# Designing a minibinder against RsbR

The binder covers a mostly helical surface of the modulator protein RsbR from Bacillaceae, where leucine and methionine side chains lie among charged and polar ones. It is a 66-residue minibinder that presents two helices to this surface. All structures and binding outcomes here come from computation rather than experiment.

Target sequence: MPYIQQEKLHAIRENILQRKEELAENKREDLAESHNIYTELTTFRLELLTTYADSLLMEKEAANEVMEQWGNNMANLLVDHGLPLNLALEEISHYRHVIGEIIKEEAKSNDFSFDAFYQIISHFNTIVDNAIQFVSKSYVKDYSEKINYAQYAIDELSVPVVRMTEEIGILPLVGDLDTKRAQHLMESALEKGSQYKLKWLILDLSAVPIIDTMVADQLFKVIAGLQLLGIEVFISGIRPEIAQTMVSLGIKTEEIRSFSSLHQAVQYTNLFTRSLI

Starting binder: SNLTPEQEKEFRRASRIFDEEFDKIRDYKKELIAKYGKENEDDINKIIVKPLVKNLREYTKMLEAI

Computed backbone of the complex, before any changes:
């Protein structure tokens, strides 16, 4: 195909490259501006036009390499900005039409036979089909990796139970405790407390600045579950805001022993591990 | 945590249902201890009580929907 129509393909390539800045500038603005990536997308539009133009004259494997690179870079942009795949597909479709009109112009100006025109448009459509395949494949891969990384990071942020002794654990809570983290805490604490056969668990809240009513309710349901399984739970570092939330939930503070600091809670639990003899 | 009145109502309902179901599990554990003896408490906790407490996930699913 390419070597048979070389002069015609070369003319089409030169036409595209001479006009590429104009062609990239005249794209519909509603998609790019609504997603606030106009500058980045302009660069990818120029690269797509160049890749389309150069691919007309390349052998199949070389054309696939440059188009795959474009698809990878476009997919990365979309995934990084949380944008849908159809943005890339709309870019590909738009410039398929634009270059189709350029091929038509060249066919008219140079009096292409009907068969030559069909061969050139079919060749170009194969290049477009490959662009769709590469960007779609790369988008699915990158999106899957982003989801897997986010899930791995959530698992890494699971709250570790620090074993002070075989029977005494410490659960240090750090940062803002939202409903998602509170749910993960509930599942993990019940599992780890039972797995380690703990007798006592200290929940250290000294690094938790704010807790809302829903999160507090979840936390105290975790405590109730642990207590039902035979683990005595102490709270350290409770702040006035959290204590007030407990009252608003109807939680009796005398039912759960609390300490102003972790150090005090640790000292209290050491009394249970001492031999009297 | 800016709850609408409707979300506040759903939260309170789900929290109450959890507490009611939890109390049933606690009472059931007391029955199991009475029947099988306190020396079996670790097995009762592991085999029966822990799975029942974990199955109260309907409360946490409701909170996720809010």
């Amino acid at each position: 195909m390419p070597y048979i129509q070389q002069e015609k393909l070369h003319a089409i390539r030169e036409n595209i490259l001479q006009r590429k800045e104009e062609l990239a500038e005249n794209k519909r603005e509603d998609l790019a501006e609504s997603h606030n990536i106009y500058t980045e997308l302009t660069t990818f539009r120029l690269e797509l036009l160049t890749t389309y133009a150069d691919s007309l004259l390349m052998e199949k494997e070389a054309a696939n390499e440059v188009m795959e690179q474009w698809g990878n870079n476009m997919a990365n942009l979309l995934v990084d900005h949380g944008l849908p795949l159809n943005l890339a597909l709309e870019e590909i479709s738009h410039y398929r039409h634009v270059i189709g009109e350029i091929i038509k112009e060249e066919a008219k100006s140079n009096d292409f036979s009907f068969d030559a025109f069909y061969q050139i448009i079919s060749h170009f459509n194969t290049i477009v089909d490959n662009a769709i395949q590469f960007v779609s494949k790369s988008y699915v891969k990158d999106y899957s990796e982003k989801i897997n990384y986010a899930q791995y990071a959530i698992d890494e942020l699971s709250v570790p139970v620090v074993r002070m002794t075989e029977e005494i654990g410490i659960l240090p809570l750090v940062g803002d405790l939202d409903t998602k983290r509170a749910q993960h805490l509930m599942e993990s604490a019940l599992e780890k407390g039972s797995q380690y056969k703990l007798k006592w668990l200290i929940l250290d809240l000294s690094a938790v600045p704010i807790i809302d009513t829903m999160v507090a309710d979840q936390l105290f349901k975790v405590i109730a579950g642990l207590q039902l399984l035979g683990i005595e739970v102490f709270i350290s570092g409770i702040r006035p805001e959290i204590a007030q939330t407990m009252v608003s939930l109807g939680i009796k503070t005398e039912e759960i022993r609390s300490f102003s600091s972790l150090h005090q809670a640790v000292q209290y639990t050491n009394l249970f591990t001492r031999s009297l003899i | 945590s800016n709850l609408t009145p409707e979300q506040e109502k759903e939260f309170r309902r789900a929290s109450r249902i959890f507490d009611e179901e939890f109390d049933k599990i606690r009472d059931y554990k007391k029955e199991l201890i009475a029947k099988y003896g306190k020396e079996n408490e670790d097995d009762i906790n592991k085999i029966i009580v822990k799975p029942l407490v974990k199955n109260l996930r309907e409360y946490t699913k409701m909170l996720e929907a809010i």

Residues numbered up to 66 belong to the binder, and all higher numbers to the target. Each trial edits the incumbent, the best design so far, and is compared with it.

## Trial 1: K29L/K54E/E64P

The verdict predicted for K29L/K54E/E64P is detrimental. In the incumbent, Lys29 hydrogen-bonds to the backbone of Leu228, Lys54 forms a salt bridge with Glu191, and Glu64 hydrogen-bonds to Gln183. The variant cannot be placed reliably on the target. Leucine has no side-chain donor, glutamate could repel Glu191, and proline can disrupt a helix, but these effects cannot be separated.

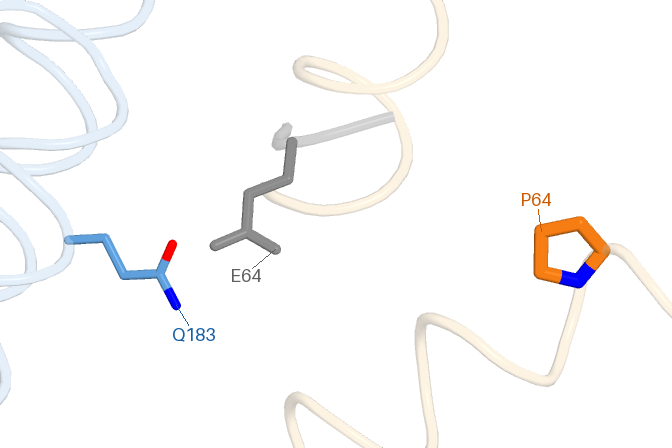
E64P near Gln183, overlaid on the incumbent's pose, with the old side chain gray, the new one orange and target residues blue. Dashes in these pictures mark polar contacts in a single prediction; the text counts only contacts that most of the models share.

## Trial 2: F22W

F22W yields a looser predicted binder. Phe22, in the first helix, rests against Ala224, Gly225 and Leu228, where small target residues leave room for a ring. The tryptophan variant finds no dependable binding mode, perhaps because the larger indole does not fit.

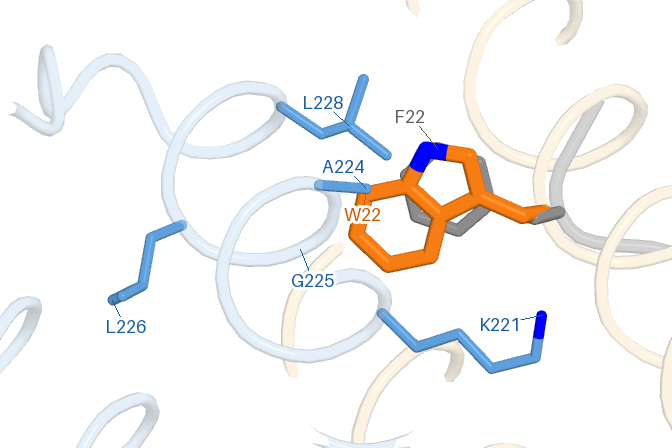
F22W overlaid on the incumbent's pose, beside Lys221, Ala224, Gly225 and Leu228.

## Trial 3: F18L

The F18L mutation compromises predicted affinity. Phe18 lies against Met186 and Lys221, and with leucine the binder's placement becomes uncertain. Leucine is also hydrophobic, so the size or flat face of the ring may be what matters.

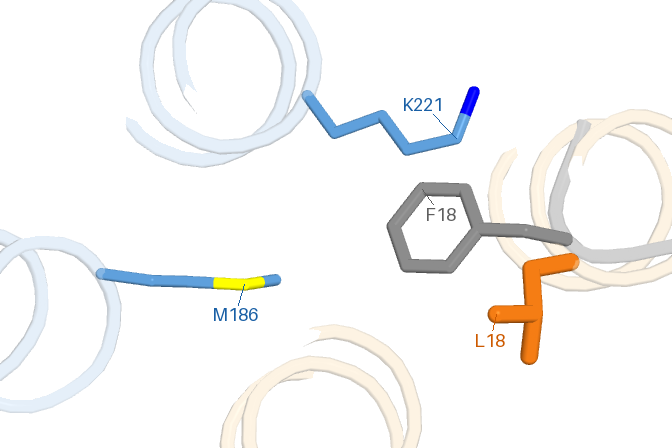
F18L overlaid on the incumbent's pose, beside Met186 and Lys221.

## Trial 4: L3I/F11H/L63I

Modelling judges L3I/F11H/L63I harmful. Leu3, in the N-terminal loop, only grazes Met214. Phe11 contacts Thr213, Met214 and Asp217, while Leu63 meets Gln218. No trustworthy complex emerges for the variant. A more polar ring at 11 or a β-branched residue at 63 could weaken packing, though neither is tested alone.

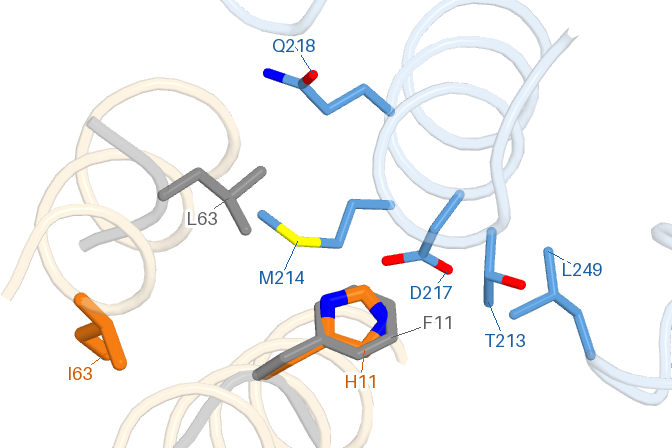
F11H and L63I overlaid on the incumbent's pose, among Thr213, Met214, Asp217, Gln218 and Leu249.

## Trial 5: K54M/E64M

Applied to the incumbent, K54M/E64M is expected to loosen binding. Methionine can reproduce neither the salt bridge from Lys54 to Glu191 nor the hydrogen bond from Glu64 to Gln183, and the model settles on no convincing arrangement. This design may rely on one or both polar links.

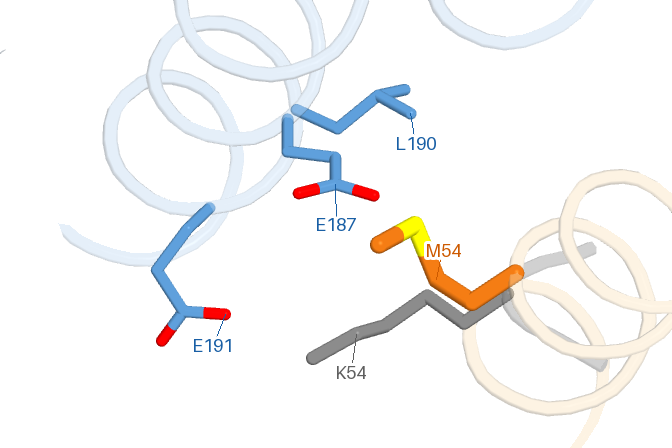
K54M beside Glu187, Leu190 and Glu191.

## Trial 6: F22A

F22A lowers predicted affinity. Alanine removes the ring that covers Ala224, Gly225 and Leu228, leaving the binding mode unresolved. Since tryptophan also fares worse, the site appears to want a side chain close to phenylalanine in size and shape.

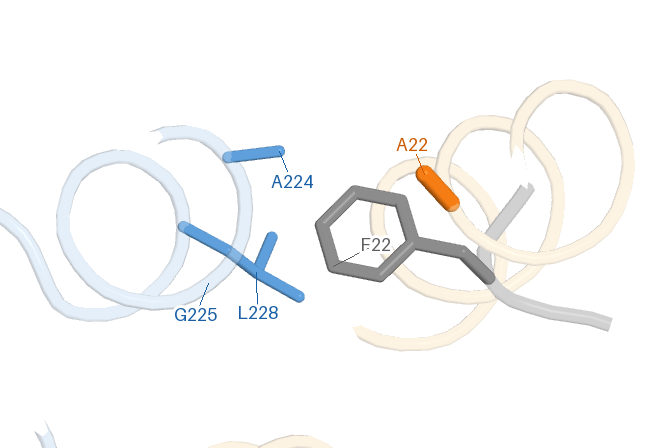
F22A overlaid on the incumbent's pose, facing Ala224, Gly225 and Leu228.

## Trial 7: D42Y/E58S

The computed verdict on D42Y/E58S is beneficial. Neither Asp42 nor Glu58, both in the second helix, has a persistent target contact. Tyr42 now leans on Lys197, in a target loop, and Ser58 brushes Gln183. The added packing or the removal of two negative charges could help, but the credit cannot be divided. The variant becomes the incumbent.

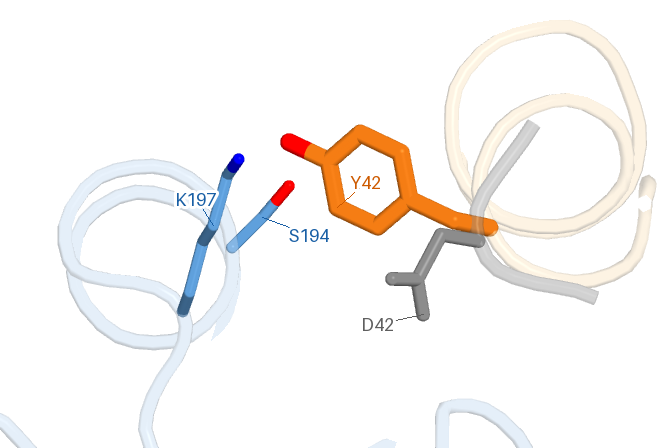
D42Y beside Ser194 and Lys197.

## Trial 8: K61R/E64D

K61R/E64D gives a weaker binder in the model. In this incumbent, Lys61 rests on Gln183, and Glu64 lightly touches Thr179 and Gln218. Arg61 keeps no stable contact, while the shorter Asp64 only skims Gln183. Both edits preserve charge, which suggests that shape or reach matters here.

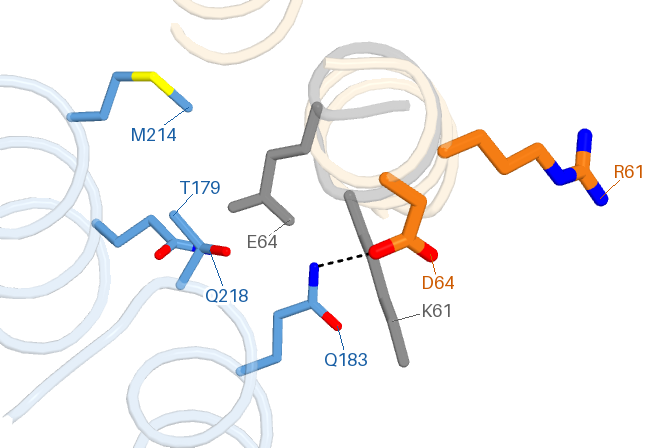
K61R and E64D near Thr179, Gln183, Met214 and Gln218.

## Trial 9: V49A

The V49A mutation greatly boosts predicted affinity. Val49 contacts Leu228 and Leu229, whereas Ala49 keeps only Leu229. The binder shifts, however, bringing Ile48 against both leucines and Leu52 against Gly225. Lys50 leaves Leu229, and both Lys50 and Lys54 give up their salt bridges to Glu191.

The smaller side chain probably lets the second helix seat more snugly, with the neighbors' new packing outweighing the lost charge pairs. V49A is carried forward.

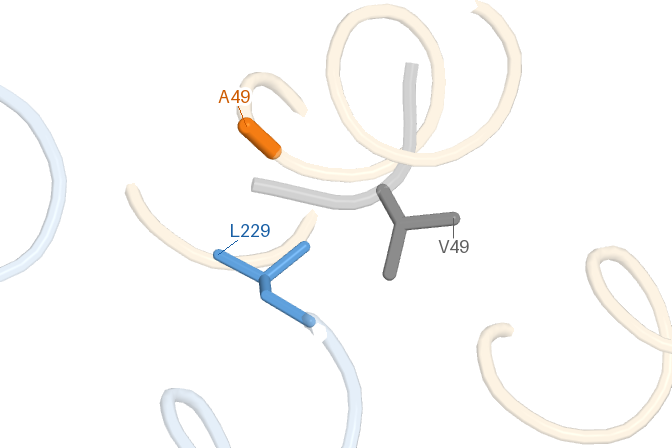
V49A beside Leu229, with the previous binder overlaid on the new pose.

## Trial 10: L3M/I25T/K29Q

L3M/I25T/K29Q is predicted to be inconsequential. Met3 adds Thr213 to Leu3's contact with Met214, and Thr25, like Ile25, just reaches Leu228. Gln29 preserves both the packing against Leu228 and the hydrogen bond to its backbone, so a neutral donor seems adequate. Elsewhere, Glu64 gains a hydrogen bond to Thr179 and Leu52 loses Leu228. The incumbent stays.

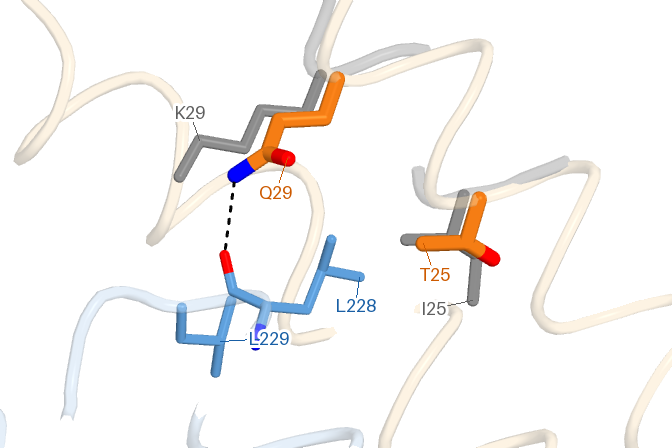
K29Q and I25T near Leu228 and Leu229.

## Trial 11: K29W

K29W yields a looser modelled complex. Trp29 still lies against Leu228 but lacks the backbone hydrogen bond that lysine and glutamine make. Arg57 gains contact with Gln183, while Ala49 leaves Leu229 and Tyr42 loses a hydrogen bond to the Ser194 backbone. Position 29 seems to prefer a slender, flexible donor to a bulky ring.

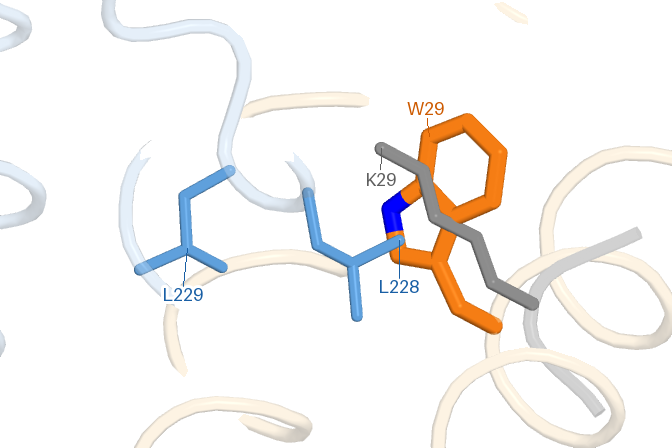
K29W beside Leu228 and Leu229.

## Trial 12: K46L

The K46L mutation leaves predicted affinity about the same. Lysine and leucine alike only graze Ser194, so the added hydrophobicity probably has little to bury itself against. The edit is not kept.

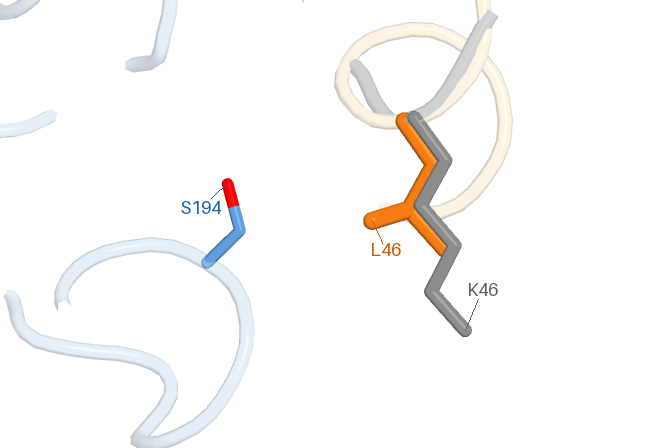
K46L near Ser194.

## Trial 13: E20R

The computed verdict on E20R is neutral. Neither Glu20 nor Arg20 engages the target consistently, which may explain why reversing the charge does so little. Tyr42's hydrogen bond to Ser194 disappears without evident cost, and the incumbent remains.

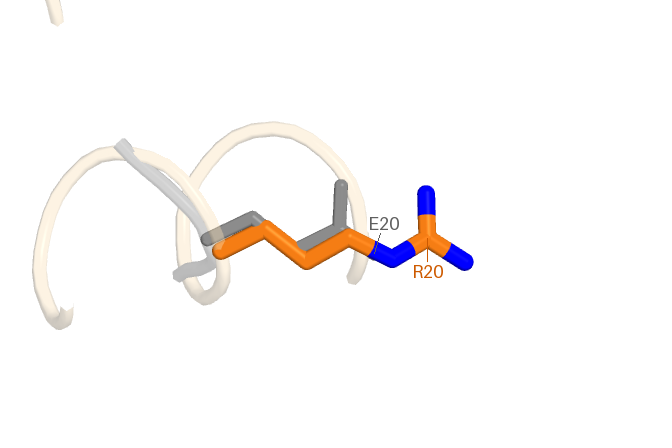
E20R, with no target residue close enough to be drawn.

## Trial 14: Y42D/K46P/P51L

Y42D/K46P/P51L yields a tighter predicted binder. The restored Asp42 still contacts Lys197 but lacks tyrosine's hydrogen bond to the Ser194 backbone. Pro46 grazes Ser194 as lysine did, and neither Pro51 nor Leu51 makes a lasting target contact. Leu52 trades Leu228 for Leu190, while Leu3 and Ile66 leave Met214.

These contacts do not readily explain the gain. Moving a proline may reshape the second helix, but no edit is isolated. All three are carried forward.

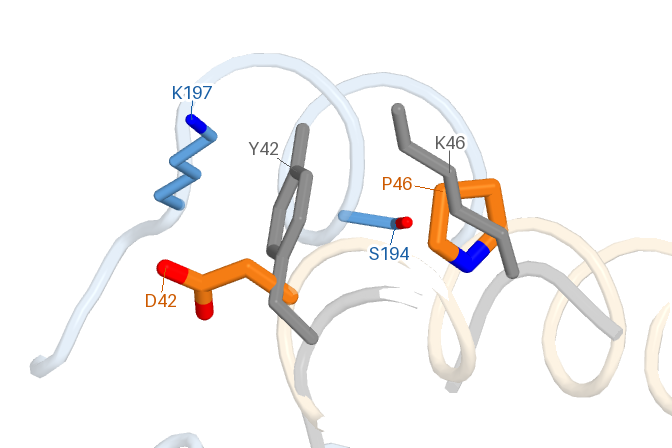
Y42D and K46P near Ser194 and Lys197.

## Trial 15: S15K/L56K

S15K/L56K compromises predicted affinity. Ser15 hydrogen-bonds to Asp217 and Lys221, whereas Lys15 merely rests against Asp217. Leu56 fits among Gln183, Met186 and Val222; Lys56 keeps Met186 and hydrogen-bonds to Gln218 but loses the other two. Leu52 regains Leu228, while Phe11 loses Thr213 and Leu63 loses Thr179. The missing serine bonds, a charge in a partly hydrophobic site, or both could be responsible.

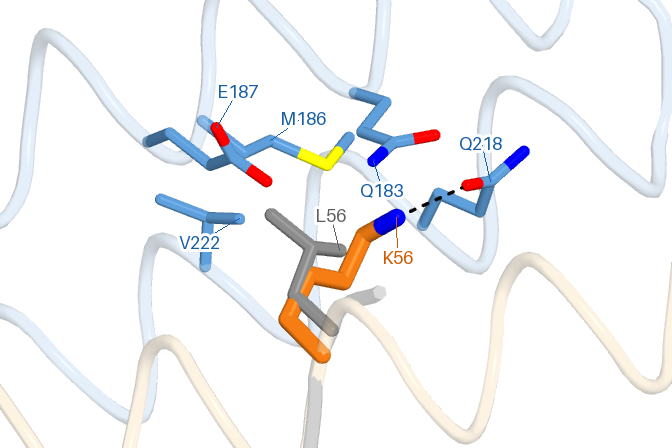
L56K among Gln183, Met186, Glu187, Gln218 and Val222.

## What the target wants

The best design comes from trial 14 and carries K46P/V49A/P51L/E58S relative to the start, with position 42 back to aspartate. It is predicted to bind far better than the starting design, through a confidently modelled interface.

Final binder: SNLTPEQEKEFRRASRIFDEEFDKIRDYKKELIAKYGKENEDDINPIIAKLLVKNLRSYTKMLEAI

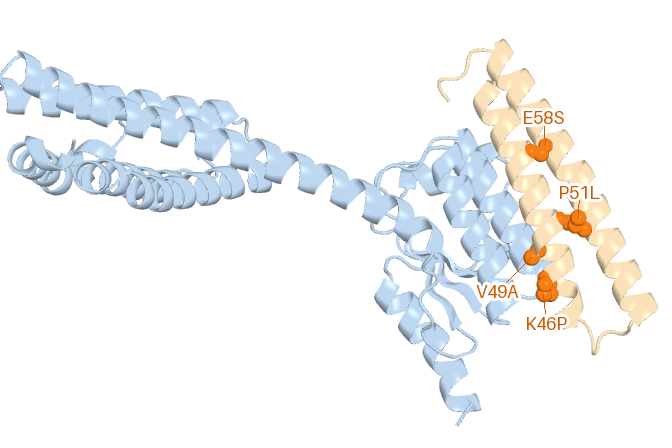
The final complex, with the target pale blue, the binder pale orange and side chains that differ from the start as orange spheres.

On the first helix, the predictions favor phenylalanine at 22, over Ala224, Gly225 and Leu228, and at 18, against Lys221. Phe11 covers Thr213, Met214, Asp217 and Leu249, although it is never edited alone. Ser15 and Asp19 supply polar partners for Lys221, with Ser15 also bonding to Asp217. Position 29 suits a flexible donor, lysine or glutamine, that reaches the Leu228 backbone.

On the second helix, the clearest preference is for alanine over valine at 49, with hydrophobic Ile48 and Leu52 covering the patch around Gly225, Leu228 and Leu229. Leu56 sits against Met186 and Val222. Polar contacts surround this packing: Asn45 with the Leu229 backbone, Arg57 with Glu187, Tyr59 with Asp217, and Thr60 with Gln183 and Gln218.

The predictions disfavor enlarging or truncating Phe22, leucine at 18, tryptophan at 29, and lysines at 15 and 56 together. Every variant that edits Glu64 also fares worse, though always alongside other edits. Single substitutions at the peripheral positions 20 and 46 offer little, and the salt bridges to Glu191 appear expendable when packing improves in exchange.